# Reading a nanobody interface on an archaeal DUF552 protein

The starting design is a nanobody modelled against a DUF552 domain-containing protein from a Candidatus Aenigmatarchaeota archaeon. All structures and outcomes here come from computation, not experiment.

Target sequence: MALRDFLPRKKEEVGEEEIKVIDEERVKEEEKIKIKIEKLVKSEDVDKIIRFARQMVVIVKTQELQKKDFGYMQTLIEKLKRNCKQNKIDIVGTQDGYLILAPSFVEIARE

Starting nanobody: QVQLQESGGGLVQPGGSLRLSCAASGDVSRIRVMGWYRQSPGKQRELVATISNSGSTDHVYSVKGRFTISRENAKNAWYLQMNSLKPEDTGVYYCHAQFNPIEKSWGQGTQVTVSS

Numbering runs sequentially along each chain, without an antibody scheme. The binder's CDR1 hydrogen-bonds to the target's Gln95–Asp96 loop, while the tip of CDR3 lies against the strands from Ile91 to Leu99. Binder Val33, Leu47, Thr50, His96 and Gln98 surround Phe70 on a target helix. Each design is compared with the baseline, meaning the best design so far.

## CDR3 and the target's strands

Q: What do R32K in CDR1 and N100H in CDR3 do together?

A: Predicted binding is greatly reduced, and no reliable pose emerges. Binder Arg32 normally hydrogen-bonds to target Gln66 and the Gln95–Asp96 backbone, and Asn100 to the target's Gly93 backbone. Either replacement could be responsible.

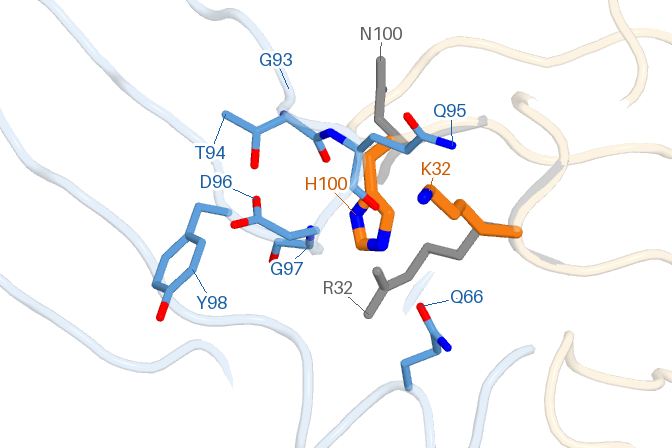
R32K and N100H are laid onto the earlier pose near target Gln66 and Gly93–Tyr98, with old side chains gray, new ones orange and target residues blue. Only one of the repeated predictions is pictured each time, with dashes for its possible hydrogen bonds; the discussion ignores those that don't recur across predictions.

Q: What about N100G alone?

A: This design is predicted to bind worse. Binder Asn100 hydrogen-bonds to target Gly93 and packs against Gly93 and Thr94, whereas glycine only grazes Thr94 and Gln95. Removing the side chain probably costs grip and loosens the loop.

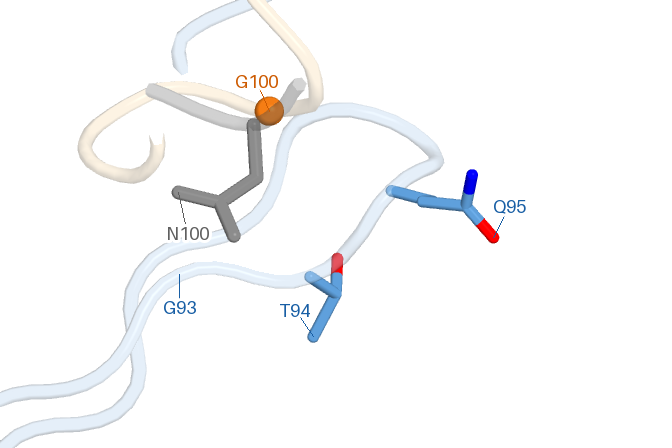
N100G is shown with target Gly93, Thr94 and Gln95.

Q: How does I102V in CDR3 fare?

A: The calculation disfavors it. Binder Ile102 covers target Ile77, Lys81, Val92 and Gly93. Valine picks up Ile91 but loses Ile77 and Gly93, suggesting that it is too short for this largely nonpolar patch.

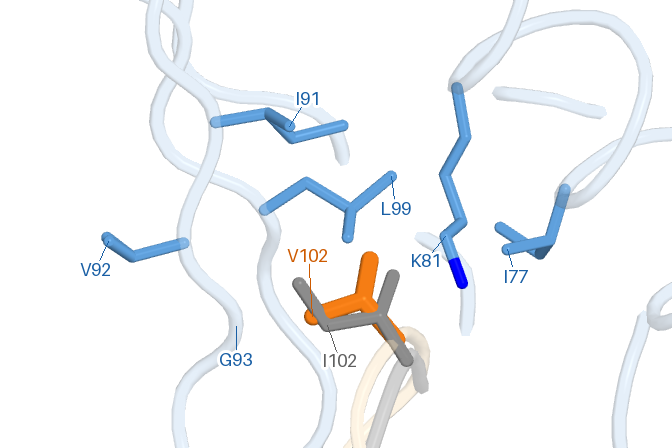
I102V appears beside target Ile77, Lys81, Ile91 and Val92.

Q: What follows from P101L in CDR3?

A: A much weaker binder is expected, with no dependable pose. Binder Pro101 nestles against target Thr62, Gly97 and Leu99. Leucine is also nonpolar, so the missing feature may be the ring that restrains the backbone.

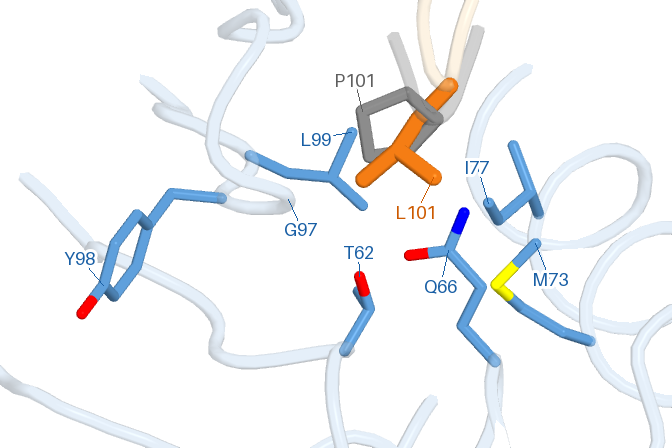
P101L is shown near target Thr62, Gly97 and Leu99.

## CDR1 and its neighbors

Q: How does R32Y in CDR1 affect the design?

A: Predicted binding is improved, making this the new baseline. Binder Tyr32 trades arginine's hydrogen bonds for packing on target Gln95. In CDR3, Pro101 gains a backbone hydrogen bond to target Gln74 and Ile102 reaches Leu99, though the Gln98 bond to Gln74 and the Lys104 salt bridge to target Glu78 disappear. The benefit may come from this resettling.

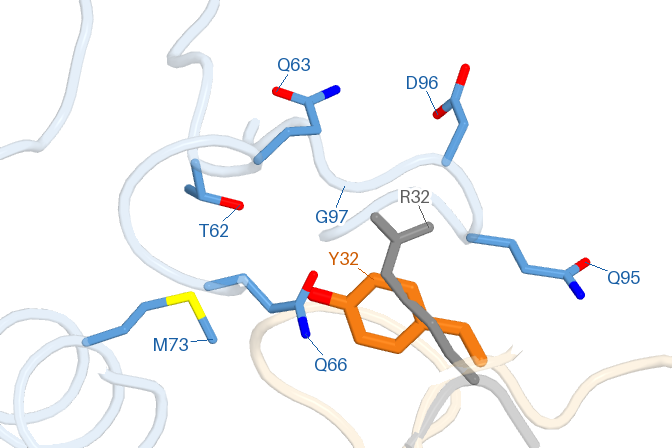
R32Y appears with target Gln66, Gln95 and Asp96.

Q: What happens with Y32L and N100Y?

A: The pair is computed to be very unfavorable and yields no convincing pose. It removes the binder ring resting on target Gln95 and puts a bulky one where Asn100 meets the target's Gly93 backbone. Their effects cannot be separated.

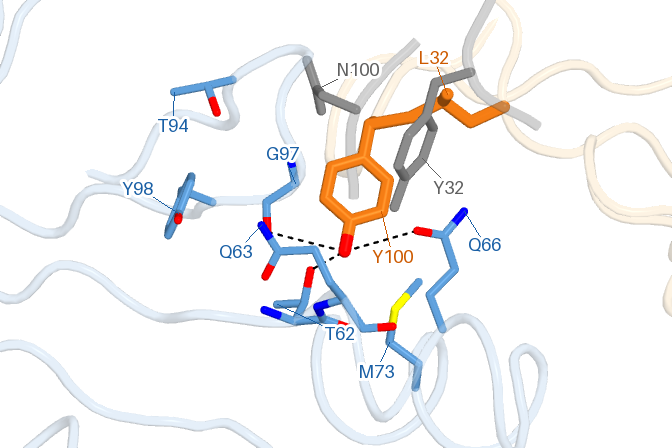
N100Y and Y32L are drawn near target Gln66, Thr94 and Gly97.

Q: And I31Y in CDR1 with P101L?

A: Predicted binding falls sharply. Binder Tyr31 finds no steady partner, where isoleucine brushes target Gln95. Leu101 adds packing on target Met73 and Ile77 but loses proline's backbone bond to Gln74, and binder Ser29 releases Gln95. Extra nonpolar contact does not ensure a better design.

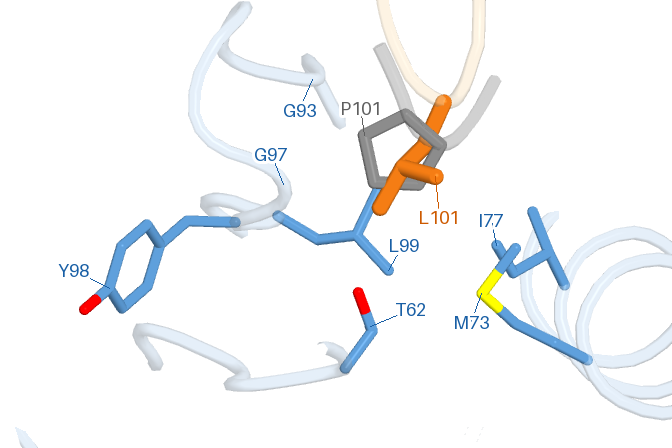
P101L is shown with target Thr62, Met73, Ile77 and Leu99.

## The helical face and the CDR3 loop

Q: What is the effect of T50N in CDR2 with K104L in CDR3?

A: The calculation strongly disfavors them. Binder Thr50 packs on target Phe70, but the more polar asparagine does not, and His96 also leaves that ring. Leu104 cannot make lysine's hydrogen bond to target Gln74. Uncovering Phe70 is a plausible cost, though neither edit is isolated.

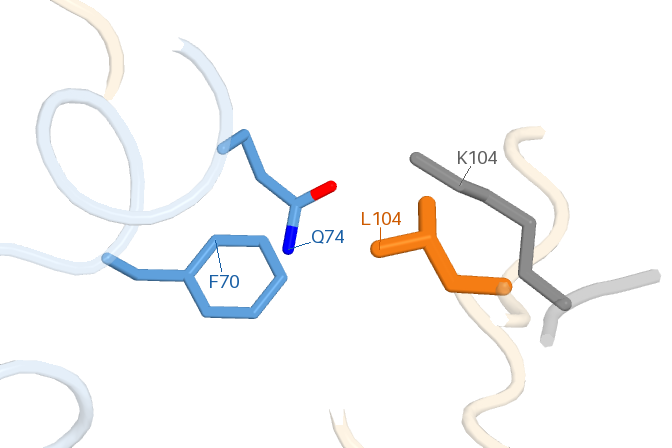
K104L appears beside target Phe70 and Gln74.

Q: How does P101K compare with the baseline?

A: It is predicted to bind far worse, and its placement is uncertain. A flexible, charged binder side chain probably suits the compact site at target Thr62, Gly97 and Leu99 poorly.

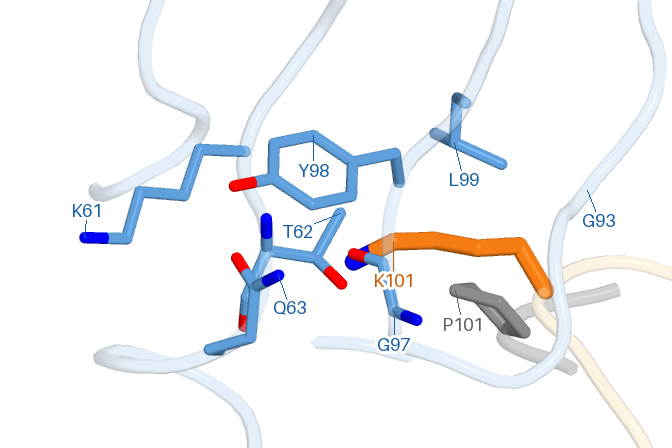
P101K is laid onto the earlier pose near target Thr62, Gly97 and Leu99.

Q: What do S29D, Y32K and F99I do together?

A: Predicted binding is much reduced. Binder Asp29 loses serine's backbone bond to target Gln95, while Lys32 still packs there and Ile99, like phenylalanine, makes only glancing contact. Binder Gln98 gains hydrogen bonds, but Pro101 loses target Gln74 and Ile102 loses Leu99. No single edit can be blamed.

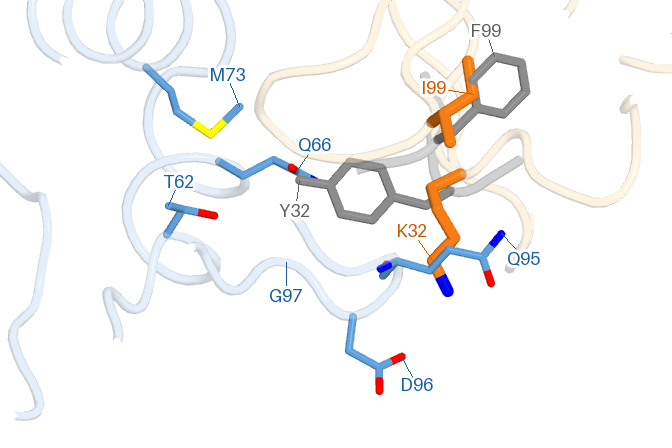
Y32K and F99I are shown near target Gln66, Gln95 and Asp96.

Q: What about P101H?

A: This edit is computed to be highly unfavorable, leaving no trustworthy pose. Histidine's side-chain ring does not tie back to the backbone, so it probably cannot hold the binder's loop against target Gly97 and Leu99 as proline does.

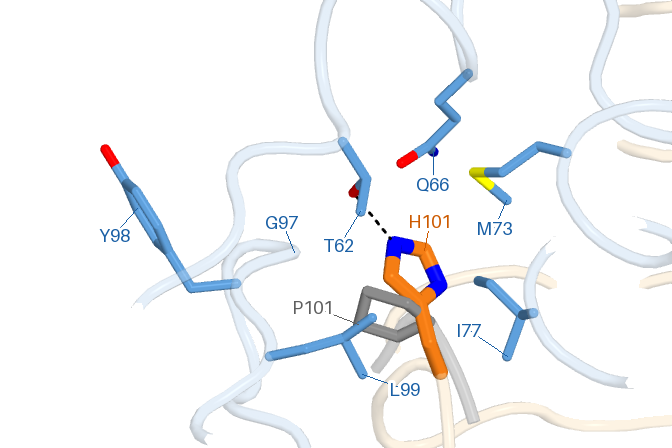
P101H appears with target Thr62, Gly97 and Leu99.

Q: How do H96W and P101S, both in CDR3, fare?

A: The design is expected to be a far weaker binder, and its pose is unresolved. Tryptophan may crowd target Phe70, where binder His96 packs, and serine gives up proline's rigidity and nonpolar surface. Either could matter.

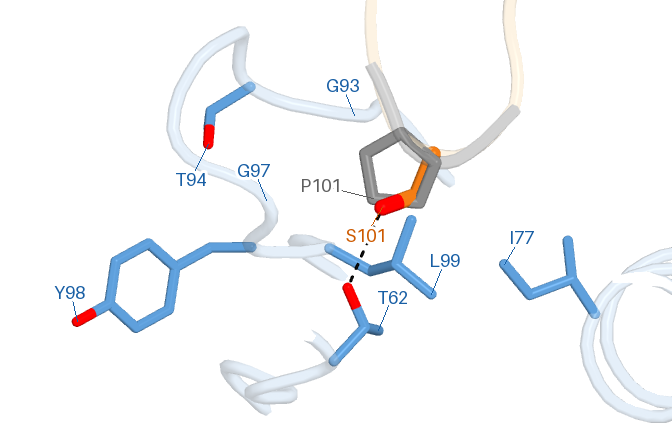
P101S is drawn near target Thr62, Gly97 and Leu99.

## CDR2 and the edges of the interface

Q: What results from S52R and D58T in CDR2, with P101F?

A: Predicted binding drops steeply, with no reliable pose. In the baseline, binder Ser52 skims target Gln66 and Asp58 sits near the like-charged target Asp69. Losing Pro101 could suffice to explain the result, so little is learned about CDR2.

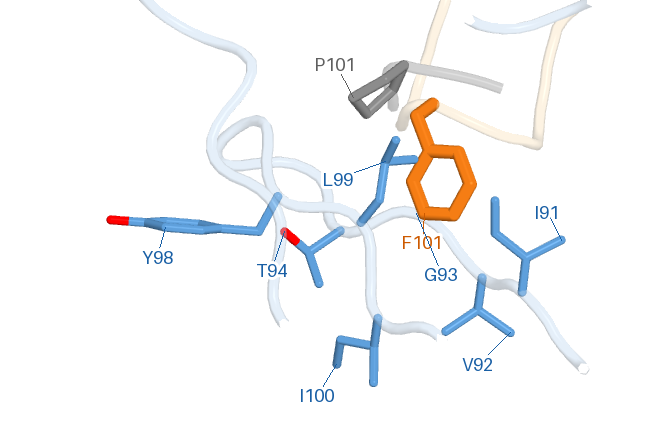
P101F is laid onto the earlier pose near target Gly93, Tyr98 and Leu99.

Q: What do Y32R, D58Q and I102L do together?

A: The calculation favors them, and all three enter the baseline. Binder Arg32 restores its bonds to target Gln66 and the Gln95–Asp96 backbone. Neutral Gln58 removes the like-charge pairing with target Asp69 and hydrogen-bonds to the backbone of Gln66, Lys67 and Phe70. Leu102 keeps isoleucine's contacts and adds target Gly93. The credit belongs to the set.

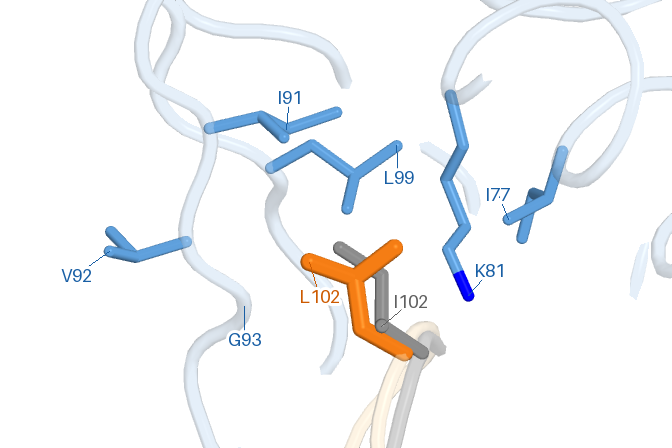
I102L is shown with target Lys81, Ile91, Val92, Gly93 and Leu99.

Q: How do S56D in CDR2 and K104G fare?

A: This design is predicted to bind better, so both edits are carried forward. Binder Asp56 grazes target Lys67, which serine does not, perhaps adding charge attraction. Gly104 gives up lysine's faint contacts with target Gln74 and Glu78. Binder framework residue Tyr37 gains a hydrogen bond to Gln74, while some packing is lost elsewhere. The contacts only partly explain the gain.

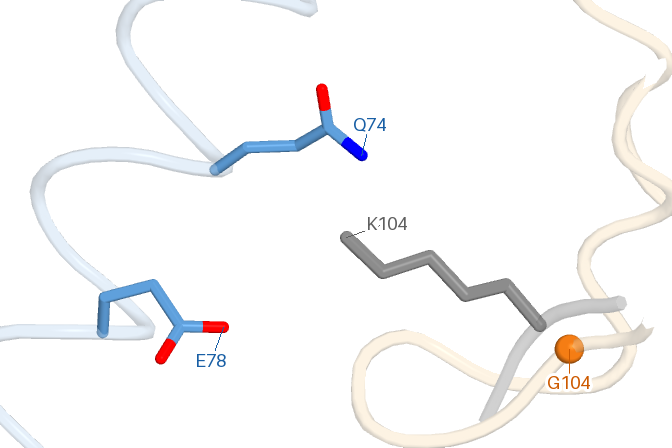
K104G appears beside target Gln74 and Glu78.

Q: What happens with S29F and L102I?

A: Predicted binding is essentially unchanged, and the baseline stays. Binder Phe29 keeps the bond to target Gln95, which uses the binder's backbone. Ile102 loses target Gly93 but keeps leucine's other partners. Binder Asn100 regains its bond to Gly93 as Tyr37 loses Gln74, so the changes may offset.

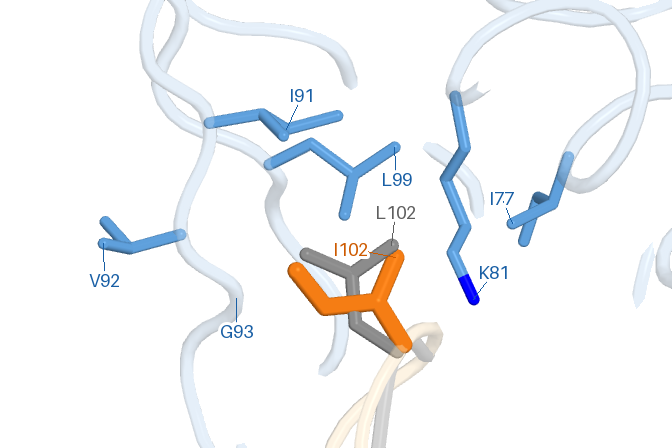
L102I is shown with target Lys81, Ile91, Val92 and Leu99.

Q: What about Q58G with Q98Y in CDR3?

A: The combination is strongly disfavored by the calculation. Binder Gly58 forfeits glutamine's bonds to the target backbone. Tyr98 keeps target Phe70, adds Met73 and hydrogen-bonds to Gln66, but binder Arg32 loses Gln66 and Ser29 loses Gln95. The new contacts apparently do not repay these losses.

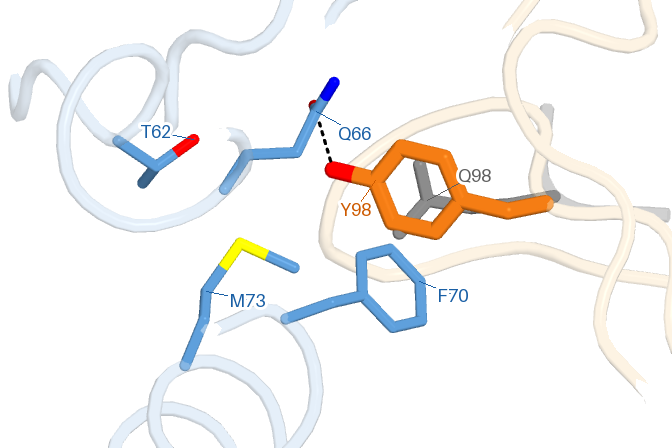
Q98Y appears with target Gln66, Phe70 and Met73.

Q: How do D56S and Q58E affect the design?

A: A much weaker binder is expected. Binder Ser56 loses its light touch on target Lys67, and Glu58 merely brushes that residue. Glutamate cannot donate hydrogen bonds to backbone carbonyls as glutamine can, and it returns negative charge near target Asp69. That is a likely cause, although the edits come together.

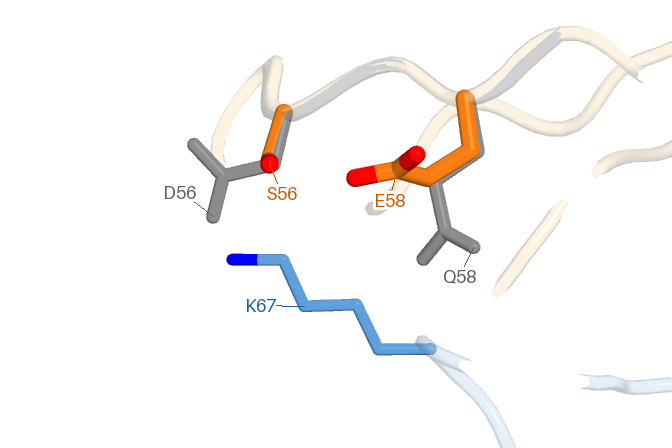
Q58E and D56S are shown near target Lys67, with the old binder laid onto the new pose.

## What this target wants

The best design carries S56D, D58Q, I102L and K104G relative to the start. It is predicted to bind far better, with a confidently modelled interface.

Final nanobody: QVQLQESGGGLVQPGGSLRLSCAASGDVSRIRVMGWYRQSPGKQRELVATISNSGDTQHVYSVKGRFTISRENAKNAWYLQMNSLKPEDTGVYYCHAQFNPLEGSWGQGTQVTVSS

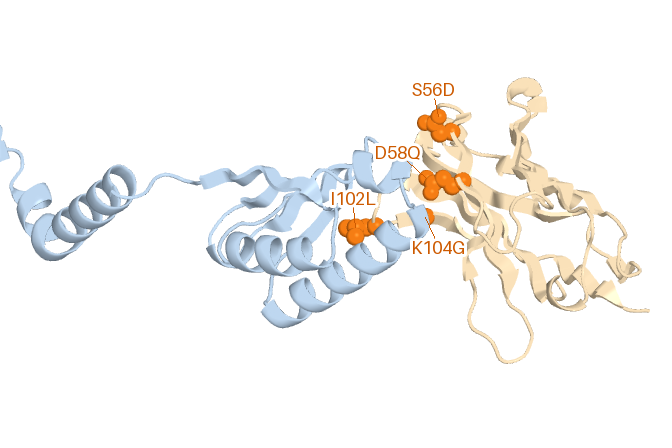
The final complex shows the target in pale blue, the binder in pale orange and side chains that differ from the start as orange spheres.

The predictions favor a CDR3 tip with Asn100 against target Gly93 and Thr94, rigid Pro101 against Gly97 and Leu99, and leucine or isoleucine at 102 over Ile91 and Val92. Target Phe70 stays enclosed by binder Val33, Leu47, Thr50 and Gln98.

Around this core, the favored design has neutral Gln58 bonding to the target's helix backbone, Tyr37 bonding to Gln74, and the backbone of binder residues 29 and 30 holding Gln95. Arginine or tyrosine can serve at binder position 32. Asp56 and Gly104 are supported only as a pair.

The predictions argue most clearly against replacing Pro101 or shrinking positions 100 and 102. On less direct evidence, they also discourage uncovering target Phe70 or placing an acidic side chain at binder position 58.